# Mutating a nanobody against a bacterial monooxygenase reductase

The surface this nanobody covers combines helices, strands and loops, with hydrophobic patches set among polar and positively charged side chains. It belongs to the reductase component of a bacterial 3-hydroxy-9,10-secoandrosta-1,3,5(10)-triene-9,17-dione monooxygenase. All structures and binding outcomes here were computed, not measured.

Target sequence: MTQAFDPQQFRAALGQFATGIAVVTAVGPEGRPAGVTVNSFASVSLDPPLVLWCLAHKAATMPVFQAAGHFAVNILAADQVEFSNRFALPQADRFAGVDWTPGLGGAPLLDGCCARLECRAETRHGAGDHVIFVGRVERLAREERPPLIYHASRYGALAELPAAPKVAQTPM

Starting nanobody (VHH): QLQLVESGGGLVQAGGSLRLSCTASGSTGQMGWFRQGPGKEREFVAYIDVNGDLIYYADSVKGRFTISRDNAKNTLYLQMNSLKSEDTAVYYCAAQDPYYPNEFVWGKGTRVTVSS

Predicted structure:
Amino acid sequence: MTQAFDPQQFRAALGQFATGIAVVTAVGPEGRPAGVTVNSFASVSLDPPLVLWCLAHKAATMPVFQAAGHFAVNILAADQVEFSNRFALPQADRFAGVDWTPGLGGAPLLDGCCARLECRAETRHGAGDHVIFVGRVERLAREERPPLIYHASRYGALAELPAAPKVAQTPM
Amino acid sequence: QLQLVESGGGLVQAGGSLRLSCTASGSTGQMGWFRQGPGKEREFVAYIDVNGDLIYYADSVKGRFTISRDNAKNTLYLQMNSLKSEDTAVYYCAAQDPYYPNEFVWGKGTRVTVSS
């Protein structure tokens, strides 16, 4: 039972799945920094600690990530929409005026993120018009900051569900 | 298929004003304006969420440009005031992909020329 659908219908359906947003960074030839905004991040394994993310074959940064031995996953906070836009735009000097520090393998670490995962490139898997990049997390940092959310072409922030019904207090 | 059509470009003197419009063939989420000047790479200008509550501008246009939208008409606007020669560019309307934040549906562009 397969129903034909067009690319816009598929993208709209995918858009119902709310995600966080990350900027994945690495260094290219001669140490030049590269970065790209993605939401295709997922955990893979706890032992070893593996994550994945996906990048379109057509992305200008693809040659850098194909060659890189390390990359960093910079998970954006709710107040970092500017970074999301900056690293998503086609053909800008994405690092002009950006404060960053080199991480493992030289991969740029962005300030103010919810978390940064510094990865050794583990494997790469072609899958249709994308490549799946698997990384082994070698170093991480976490800050308790509200995450940036993406849903149906909208940036948003996390909202808590309504409070649960009251339960009896436990005596000390 | 979603289509975006820009209009309102033209020749204007420095210090002048111009209003760009972009009509979408259907409902859209977040939208933005981008521009590409002669011999330059395409750059971000302004971005607005579906409700008009979250608005972002490039530093080079803050205080001079105003983005707005009319969802009843599926139309995005860019009011450009105090125009400078460096604002000369082809201006592109874009709608952000529902799932991939780094993908956009693009209009064909409208040319703005600012003369001194």

Numbering is sequential along each chain, with no antibody scheme applied. In the starting model, the binder's CDR3 loop supplied much of the interface: D97 paired with target R11, Y99 lay against target L14 and G15, and N102 hydrogen-bonded to the backbone of target T37. Each mutant was built on and compared with the current lead, the best design up to that point.

## V50L

The expected effect of V50L on affinity was essentially nil. The binder's valine rested against target R154, and the longer leucine did the same without finding another partner. Binder Y47 picked up a hydrogen bond to target N85, but the starting design remained the current lead.

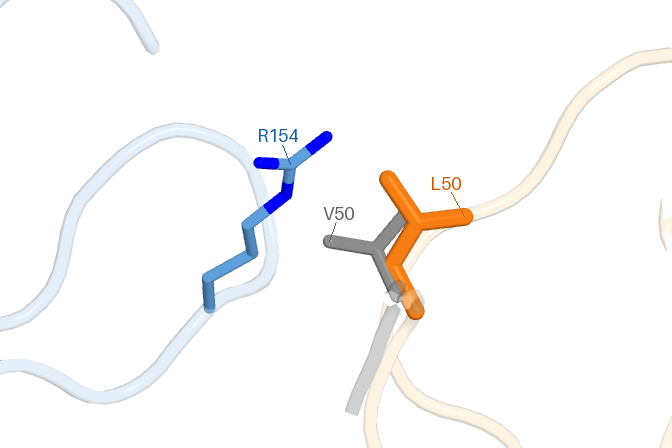
V50L beside target R154, with the old side chain in gray, the new one in orange and target residues in blue. Each close-up shows one of several predicted models, with close polar atoms joined by dashes; only those that persist from model to model count as bonds in the text.

## Q30E + P101I

Predictions placed Q30E + P101I above the current lead. The binder's proline had sat against target I21, T37, N39 and Y150. Isoleucine kept those neighbors, reached V38 and Y155 as well, and made a backbone hydrogen bond to N39. Replacing proline frees a backbone NH, and a branched hydrocarbon suits this largely nonpolar patch.

Binder E30, meanwhile, lost the glutamine's backbone hydrogen bond to target S153 and only grazed Y155, while binder Q96 lost its bonds to those same residues. P101I looked the likelier source of the gain, though neither mutation was tested alone. Both were carried forward.

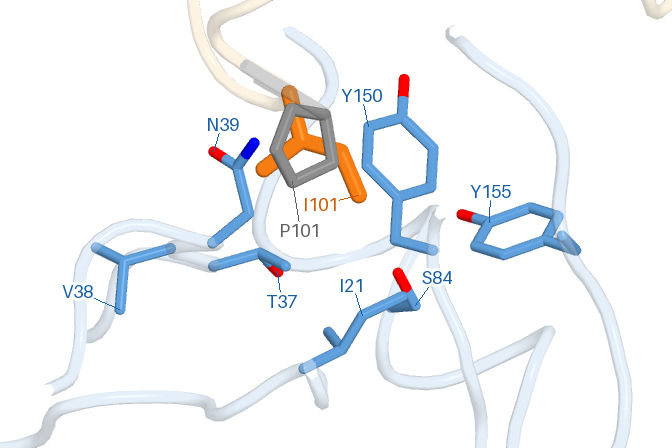
P101I among target I21, T37, V38, N39, Y150 and Y155.

## Y56F + Y100A

With Y56F + Y100A installed, the nanobody was predicted to be an inferior binder. Binder Y56 had only brushed target V81 and N85, and phenylalanine settled against E82. Alanine at binder position 100 gave up the tyrosine's contact with target H130 and scarcely reached N39. Binder Q96 also lost its hydrogen bond to target Y150. Removing the ring beside H130 was a plausible cost, but this pair could not separate the two effects. Neither mutation was kept.

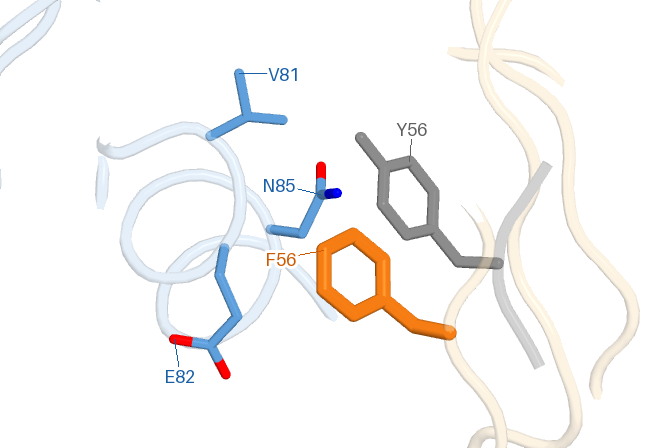
Y56F near target V81, E82 and N85.

## N102R

With N102R in place, modelled binding was far worse than for the current lead. The binder's asparagine had touched target V36 and hydrogen-bonded to the backbone of T37. The mutant could not be placed reliably on the target, so there were no new contacts to interpret. Presumably a long, charged arginine fitted poorly where a short amide had met a strand.

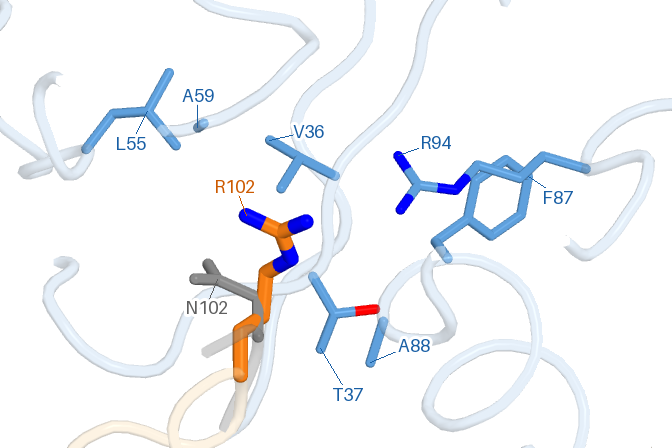
N102R with surrounding target residues, including V36, T37, F87 and A88.

## E30T

Introducing E30T into the current lead improved predicted binding. The binder's glutamate had made only glancing contact with target N85, S153 and Y155, and threonine had no consistent partner at all, so the contacts did not explain the gain. One possibility is that it helped to remove an unpaired charge from the rim of the interface. T30 was carried forward.

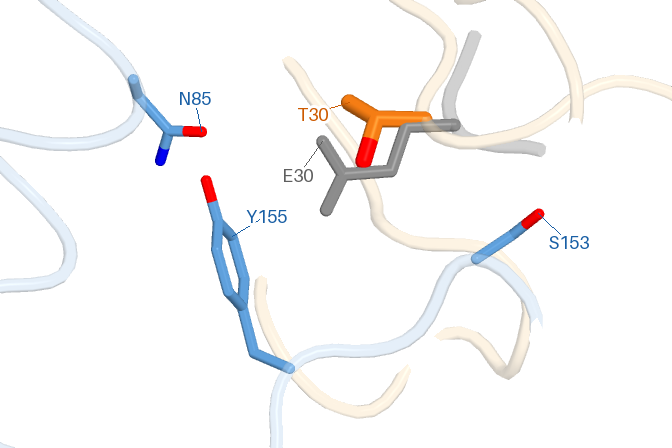
E30T with target N85, S153 and Y155.

## Y56F

The Y56F mutant showed about the same predicted binding and was not adopted. The binder's tyrosine had skimmed target V81 and N85, while phenylalanine leaned on V81, a reasonable partner for a nonpolar ring. The hydroxyl seemed dispensable at this stage. That pointed to Y100A as the liability in the earlier pair, although position 30 had changed in between.

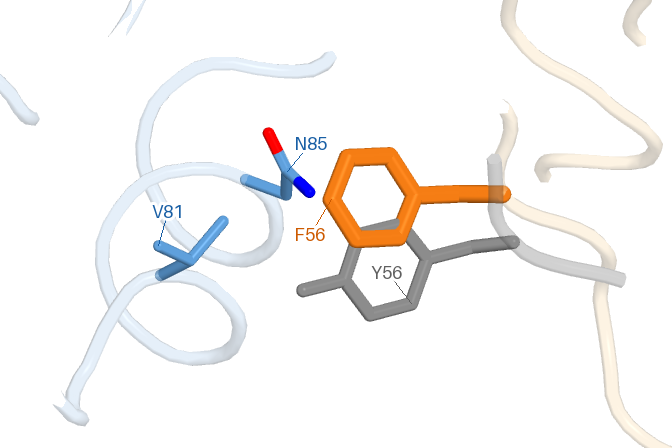
Y56F beside target V81 and N85.

## Q96I

The computed effect of Q96I on affinity was detrimental. The binder's glutamine had hydrogen-bonded to target Y150, which an isoleucine side chain cannot do, and the replacement lay against A88 and L89. Elsewhere, binder N102 lost its bond to target T37, and binder F104 came off target L89. New contacts, including binder A94 with target P90, apparently did not repay these losses.

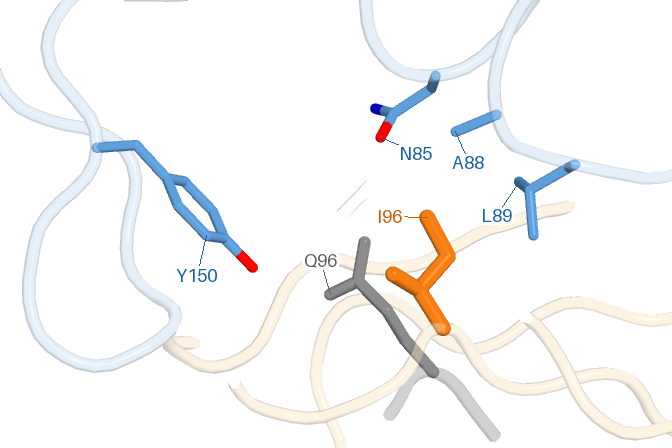
Q96I among target N85, A88, L89 and Y150.

## Y100N

Y100N fell below the current lead in predicted binding. The binder's tyrosine had rested on target H130, whereas the shorter asparagine hardly reached H130 or N39. Its neighbors loosened too: binder P98 lost a backbone hydrogen bond to target S153, and binder Y99 left target G15. Binder T30 gained hydrogen bonding to S153, but the aromatic contact, and perhaps the loop shape it supported, seemed to matter more.

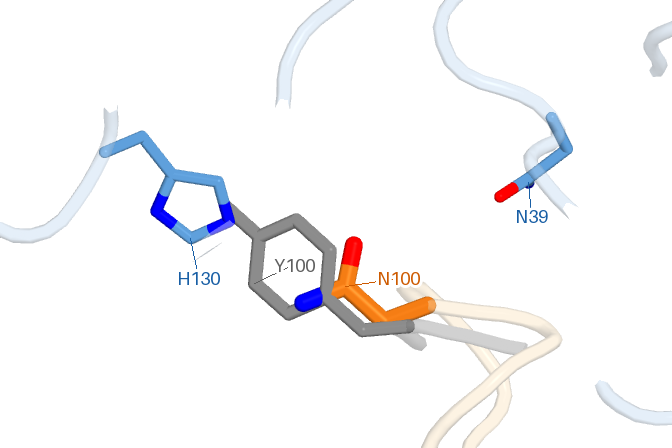
Y100N next to target N39 and H130.

## N102F

With N102F installed, the nanobody was expected to be a far poorer binder. Phenylalanine found contacts with target T37, V38 and H130, but gave up the asparagine's contact with V36 and its hydrogen bond to the T37 backbone. Binder P98 also lost contacts with target R11 and S153. Taken with N102R, this suggested that a bulky side chain here both sacrifices the bond and disturbs the loop.

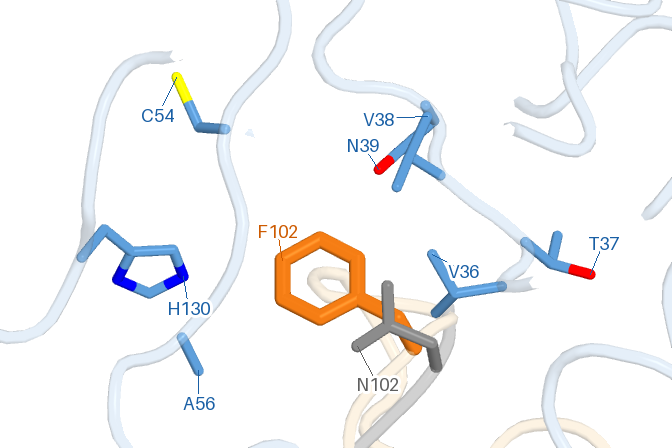
N102F among target residues including V36, T37, V38 and H130.

## Y47H + N102F

With Y47H + N102F in place, the target was predicted to be engaged far less well than by the current lead. Binder Y47 had hydrogen-bonded to target N85 and lain against N85 and L89, while binder N102 had held the target T37 backbone. No dependable binding geometry emerged for the mutant. N102F alone had already been very damaging, so the histidine's share remained unknown.

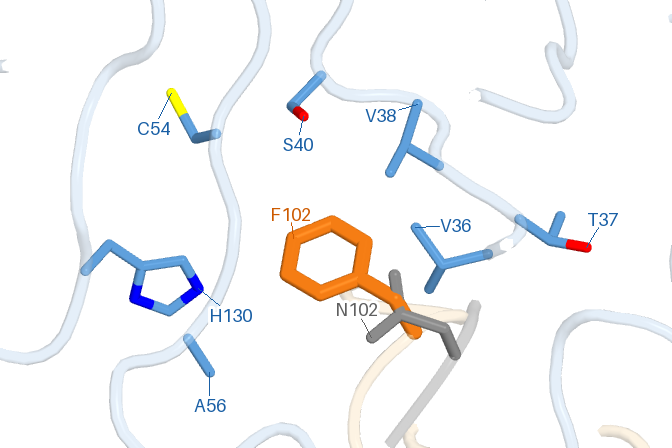
N102F in the double mutant, with target residues including V36, T37, V38 and H130.

## Y100Q

Putting Y100Q into the current lead weakened predicted binding. Glutamine is longer than asparagine, yet it too only grazed target H130, where the tyrosine had sat. Binder D97 and P98 lost packing against target R11, although binder E103 gained a salt bridge to target K58. Neither amide had replaced the tyrosine successfully, which suggested that its broad ring was the useful feature.

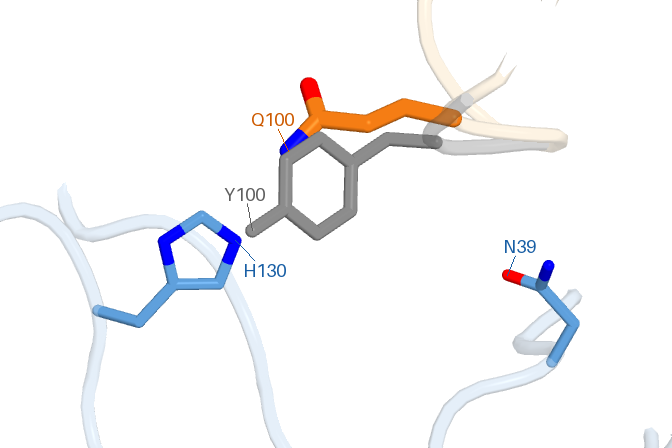
Y100Q beside target N39 and H130.

## Q96L + Y100N

The Q96L + Y100N mutant showed much poorer computed binding. Like isoleucine before it, binder L96 traded the hydrogen bond to target Y150 for contact with A88 and L89. Binder N100 hydrogen-bonded to target H130 in place of the ring contact, while binder I101 lost its backbone bond to target N39. The drop exceeded that for Y100N alone, consistent with an added cost from losing Q96.

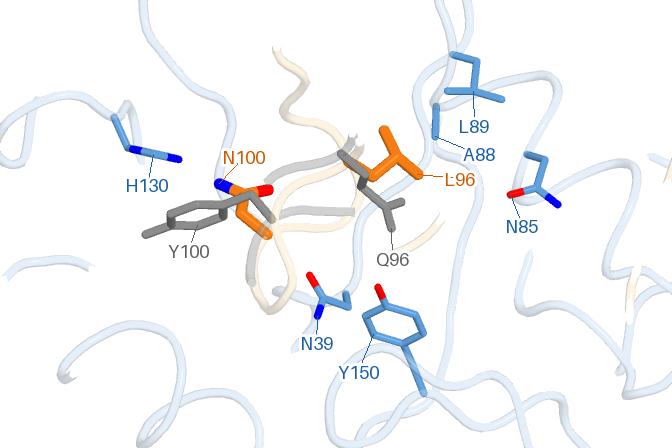
Q96L + Y100N with target N39, N85, A88, L89, H130 and Y150.

## V50L + L54I

The predicted effect of V50L + L54I on affinity was beneficial. Binder V50 had by now been touching target S153, and leucine spanned both S153 and R154. At binder position 54, isoleucine kept the contact with target Y155 and added V81. Both swaps preserved hydrophobic character while changing shape, plausibly giving a closer fit. V50L had been neutral in the starting design, but the background had changed, so L54I could not take sole credit. Both were carried forward.

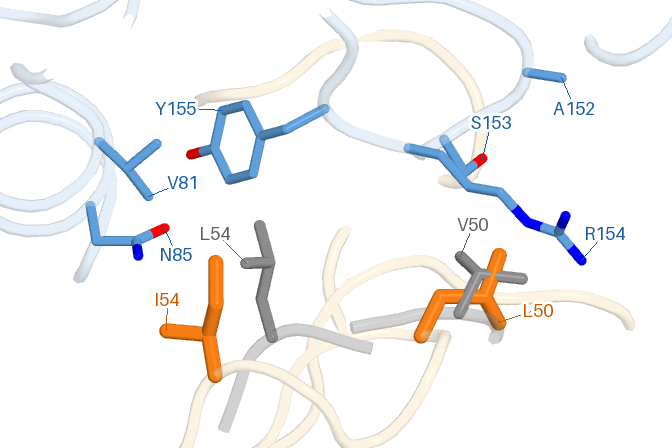
V50L + L54I with target residues including V81, S153, R154 and Y155.

## G26Q + N102A

Calculations put G26Q + N102A below the current lead. Binder position 26 made only marginal contact with target Q8 as either glycine or glutamine. Binder A102 touched target A88, but lost the V36 contact and the hydrogen bond to the T37 backbone. N102A was the likelier cause, though it was not isolated. If so, small size alone was not enough at this position.

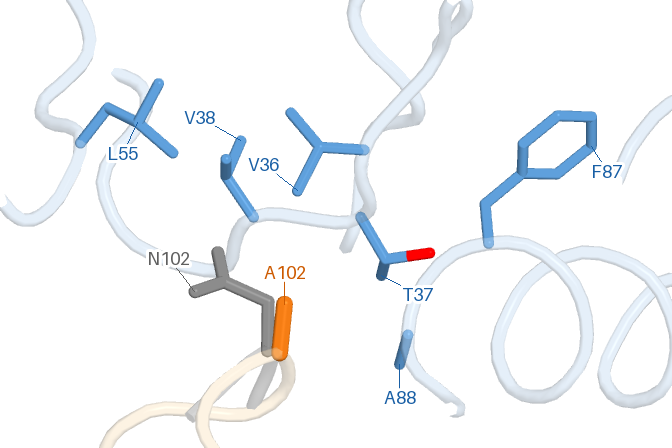
N102A near target residues including V36, T37 and A88.

## T30A + N51D

With T30A + N51D installed, the nanobody was modelled as a superior binder. Binder N51 had lain against target R154 and hydrogen-bonded to it. Aspartate, almost the same shape but negatively charged, kept the contact and formed a salt bridge. Binder position 30 had no stable partner before or after.

Elsewhere, binder S27 and Y56 gained hydrogen bonds to target Q8 and N85, respectively, while binder I54 left target V81. The charge pair was the most natural explanation, though a contribution from T30A could not be excluded. Both mutations were kept.

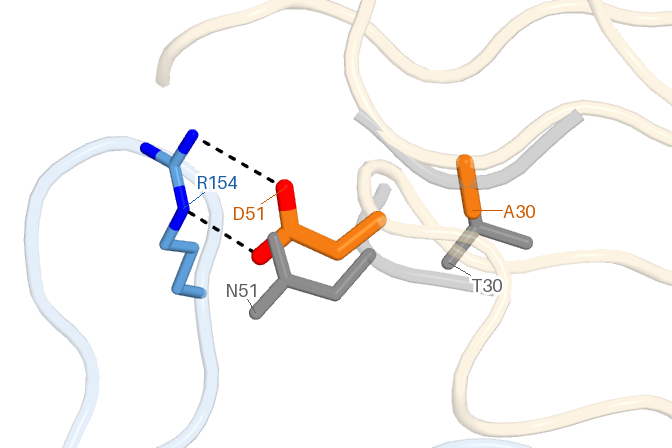
T30A + N51D shown with target R154.

## G29L

With G29L in place, predicted engagement of the target was far worse than for the current lead. Leucine made real contact with target S153, which the binder's glycine had only skirted. However, binder L50 and D51 lost packing against target R154, and binder S27 lost its bond to target Q8. Glycine may have provided clearance, or a backbone conformation, that these other contacts needed.

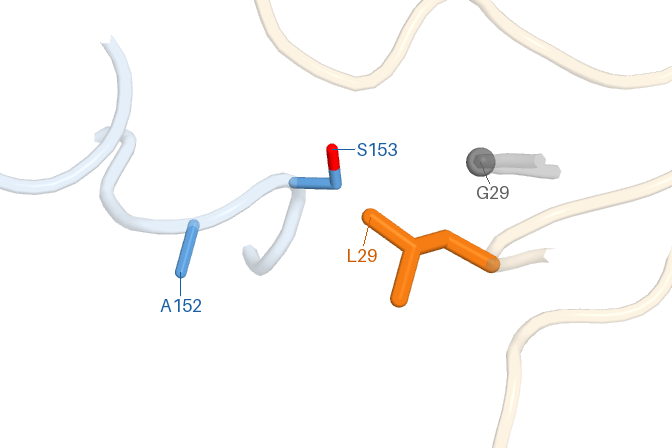
G29L beside target A152 and S153.

## Y99W + F104P

Introducing Y99W + F104P greatly weakened predicted binding. Binder W99 retained the tyrosine's contacts with target L14 and G15 and its backbone bond to N39, but exchanged R11 for F17 and T19. Binder P104 kept target L89 and lost P90, and binder Y47 lost its hydrogen bond to target N85 and its contact with L89. The larger indole or proline's constrained backbone could each have shifted the loop, and the two were not separated.

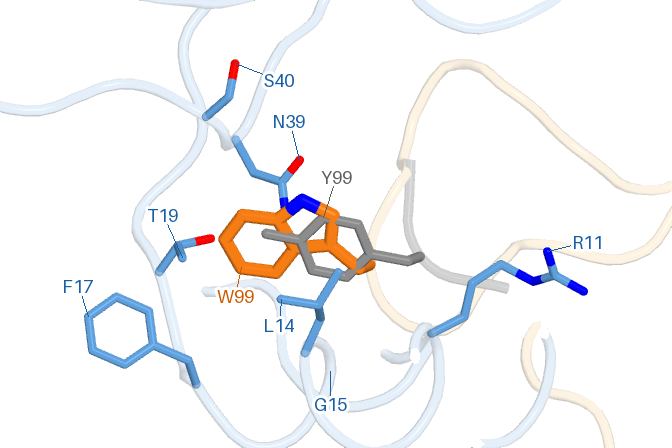
Y99W among target residues including R11, L14, G15, F17, T19 and N39.

## Y99N + F104Y

The Y99N + F104Y mutant showed poorer predicted binding. Binder N99 held on to target L14 and the backbone bond to N39, but no longer covered R11 or G15. Binder Y104 lay against target L89 and P90, just as phenylalanine had. The smaller footprint at position 99 was the more visible loss, although the added hydroxyl at 104 was never tested alone.

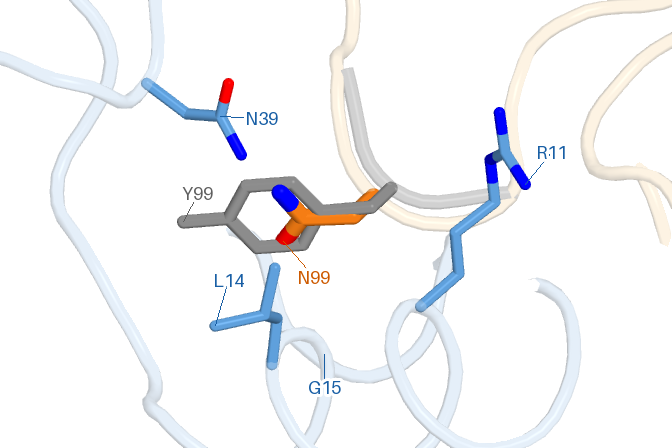
Y99N with target R11, L14, G15 and N39.

## The final design: Q30A + V50L + N51D + L54I + P101I

The best design overall was the lead reached with T30A + N51D. It was predicted to bind far better than the starting nanobody, and its interface was modelled with confidence.

Final sequence: QLQLVESGGGLVQAGGSLRLSCTASGSTGAMGWFRQGPGKEREFVAYIDLDGDIIYYADSVKGRFTISRDNAKNTLYLQMNSLKSEDTAVYYCAAQDPYYINEFVWGKGTRVTVSS

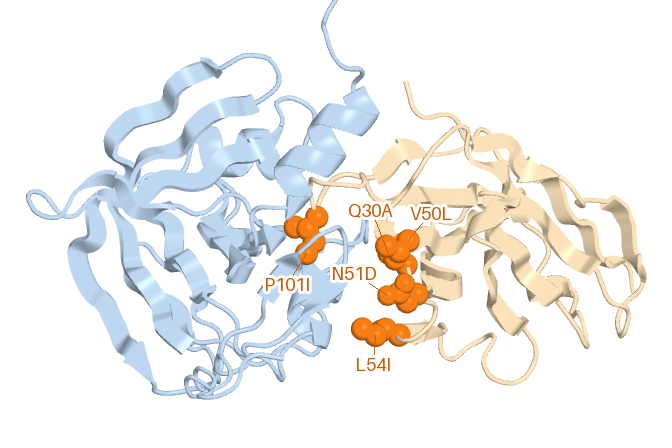
The final complex, with the target in pale blue, the binder in pale orange and side chains that differ from the start as orange spheres.

## What this target wants from a binder

The predictions favored a CDR3 that mixed close packing with specific polar contacts. Binder position 102 was best as asparagine, bonded to the target T37 backbone, and position 100 as tyrosine, against target H130. The best design also had a branched hydrophobe at 101, in the patch around target I21, V38 and Y150, a tyrosine at 99 over target L14 and G15, and an aspartate at 97 paired with target R11.

Around that core, the favored design placed aliphatic side chains at binder positions 50 and 54 along target S153 to Y155, with an acid at 51 facing target R154. Binder Y47 and Y56 hydrogen-bonded to target N85, and binder aromatics F34, F104 and W106 covered the patch at target L89 and P90. Binder position 30 did well with a small, uncharged residue.

The predictions disfavored bulk at binder position 102, amides in place of Y100, aliphatic replacements for Q96 and leucine in place of G29, along with both paired changes at 99 and 104. Several of these mutants made new contacts while losing established ones, so a mutation is best judged by its effect on the whole interface.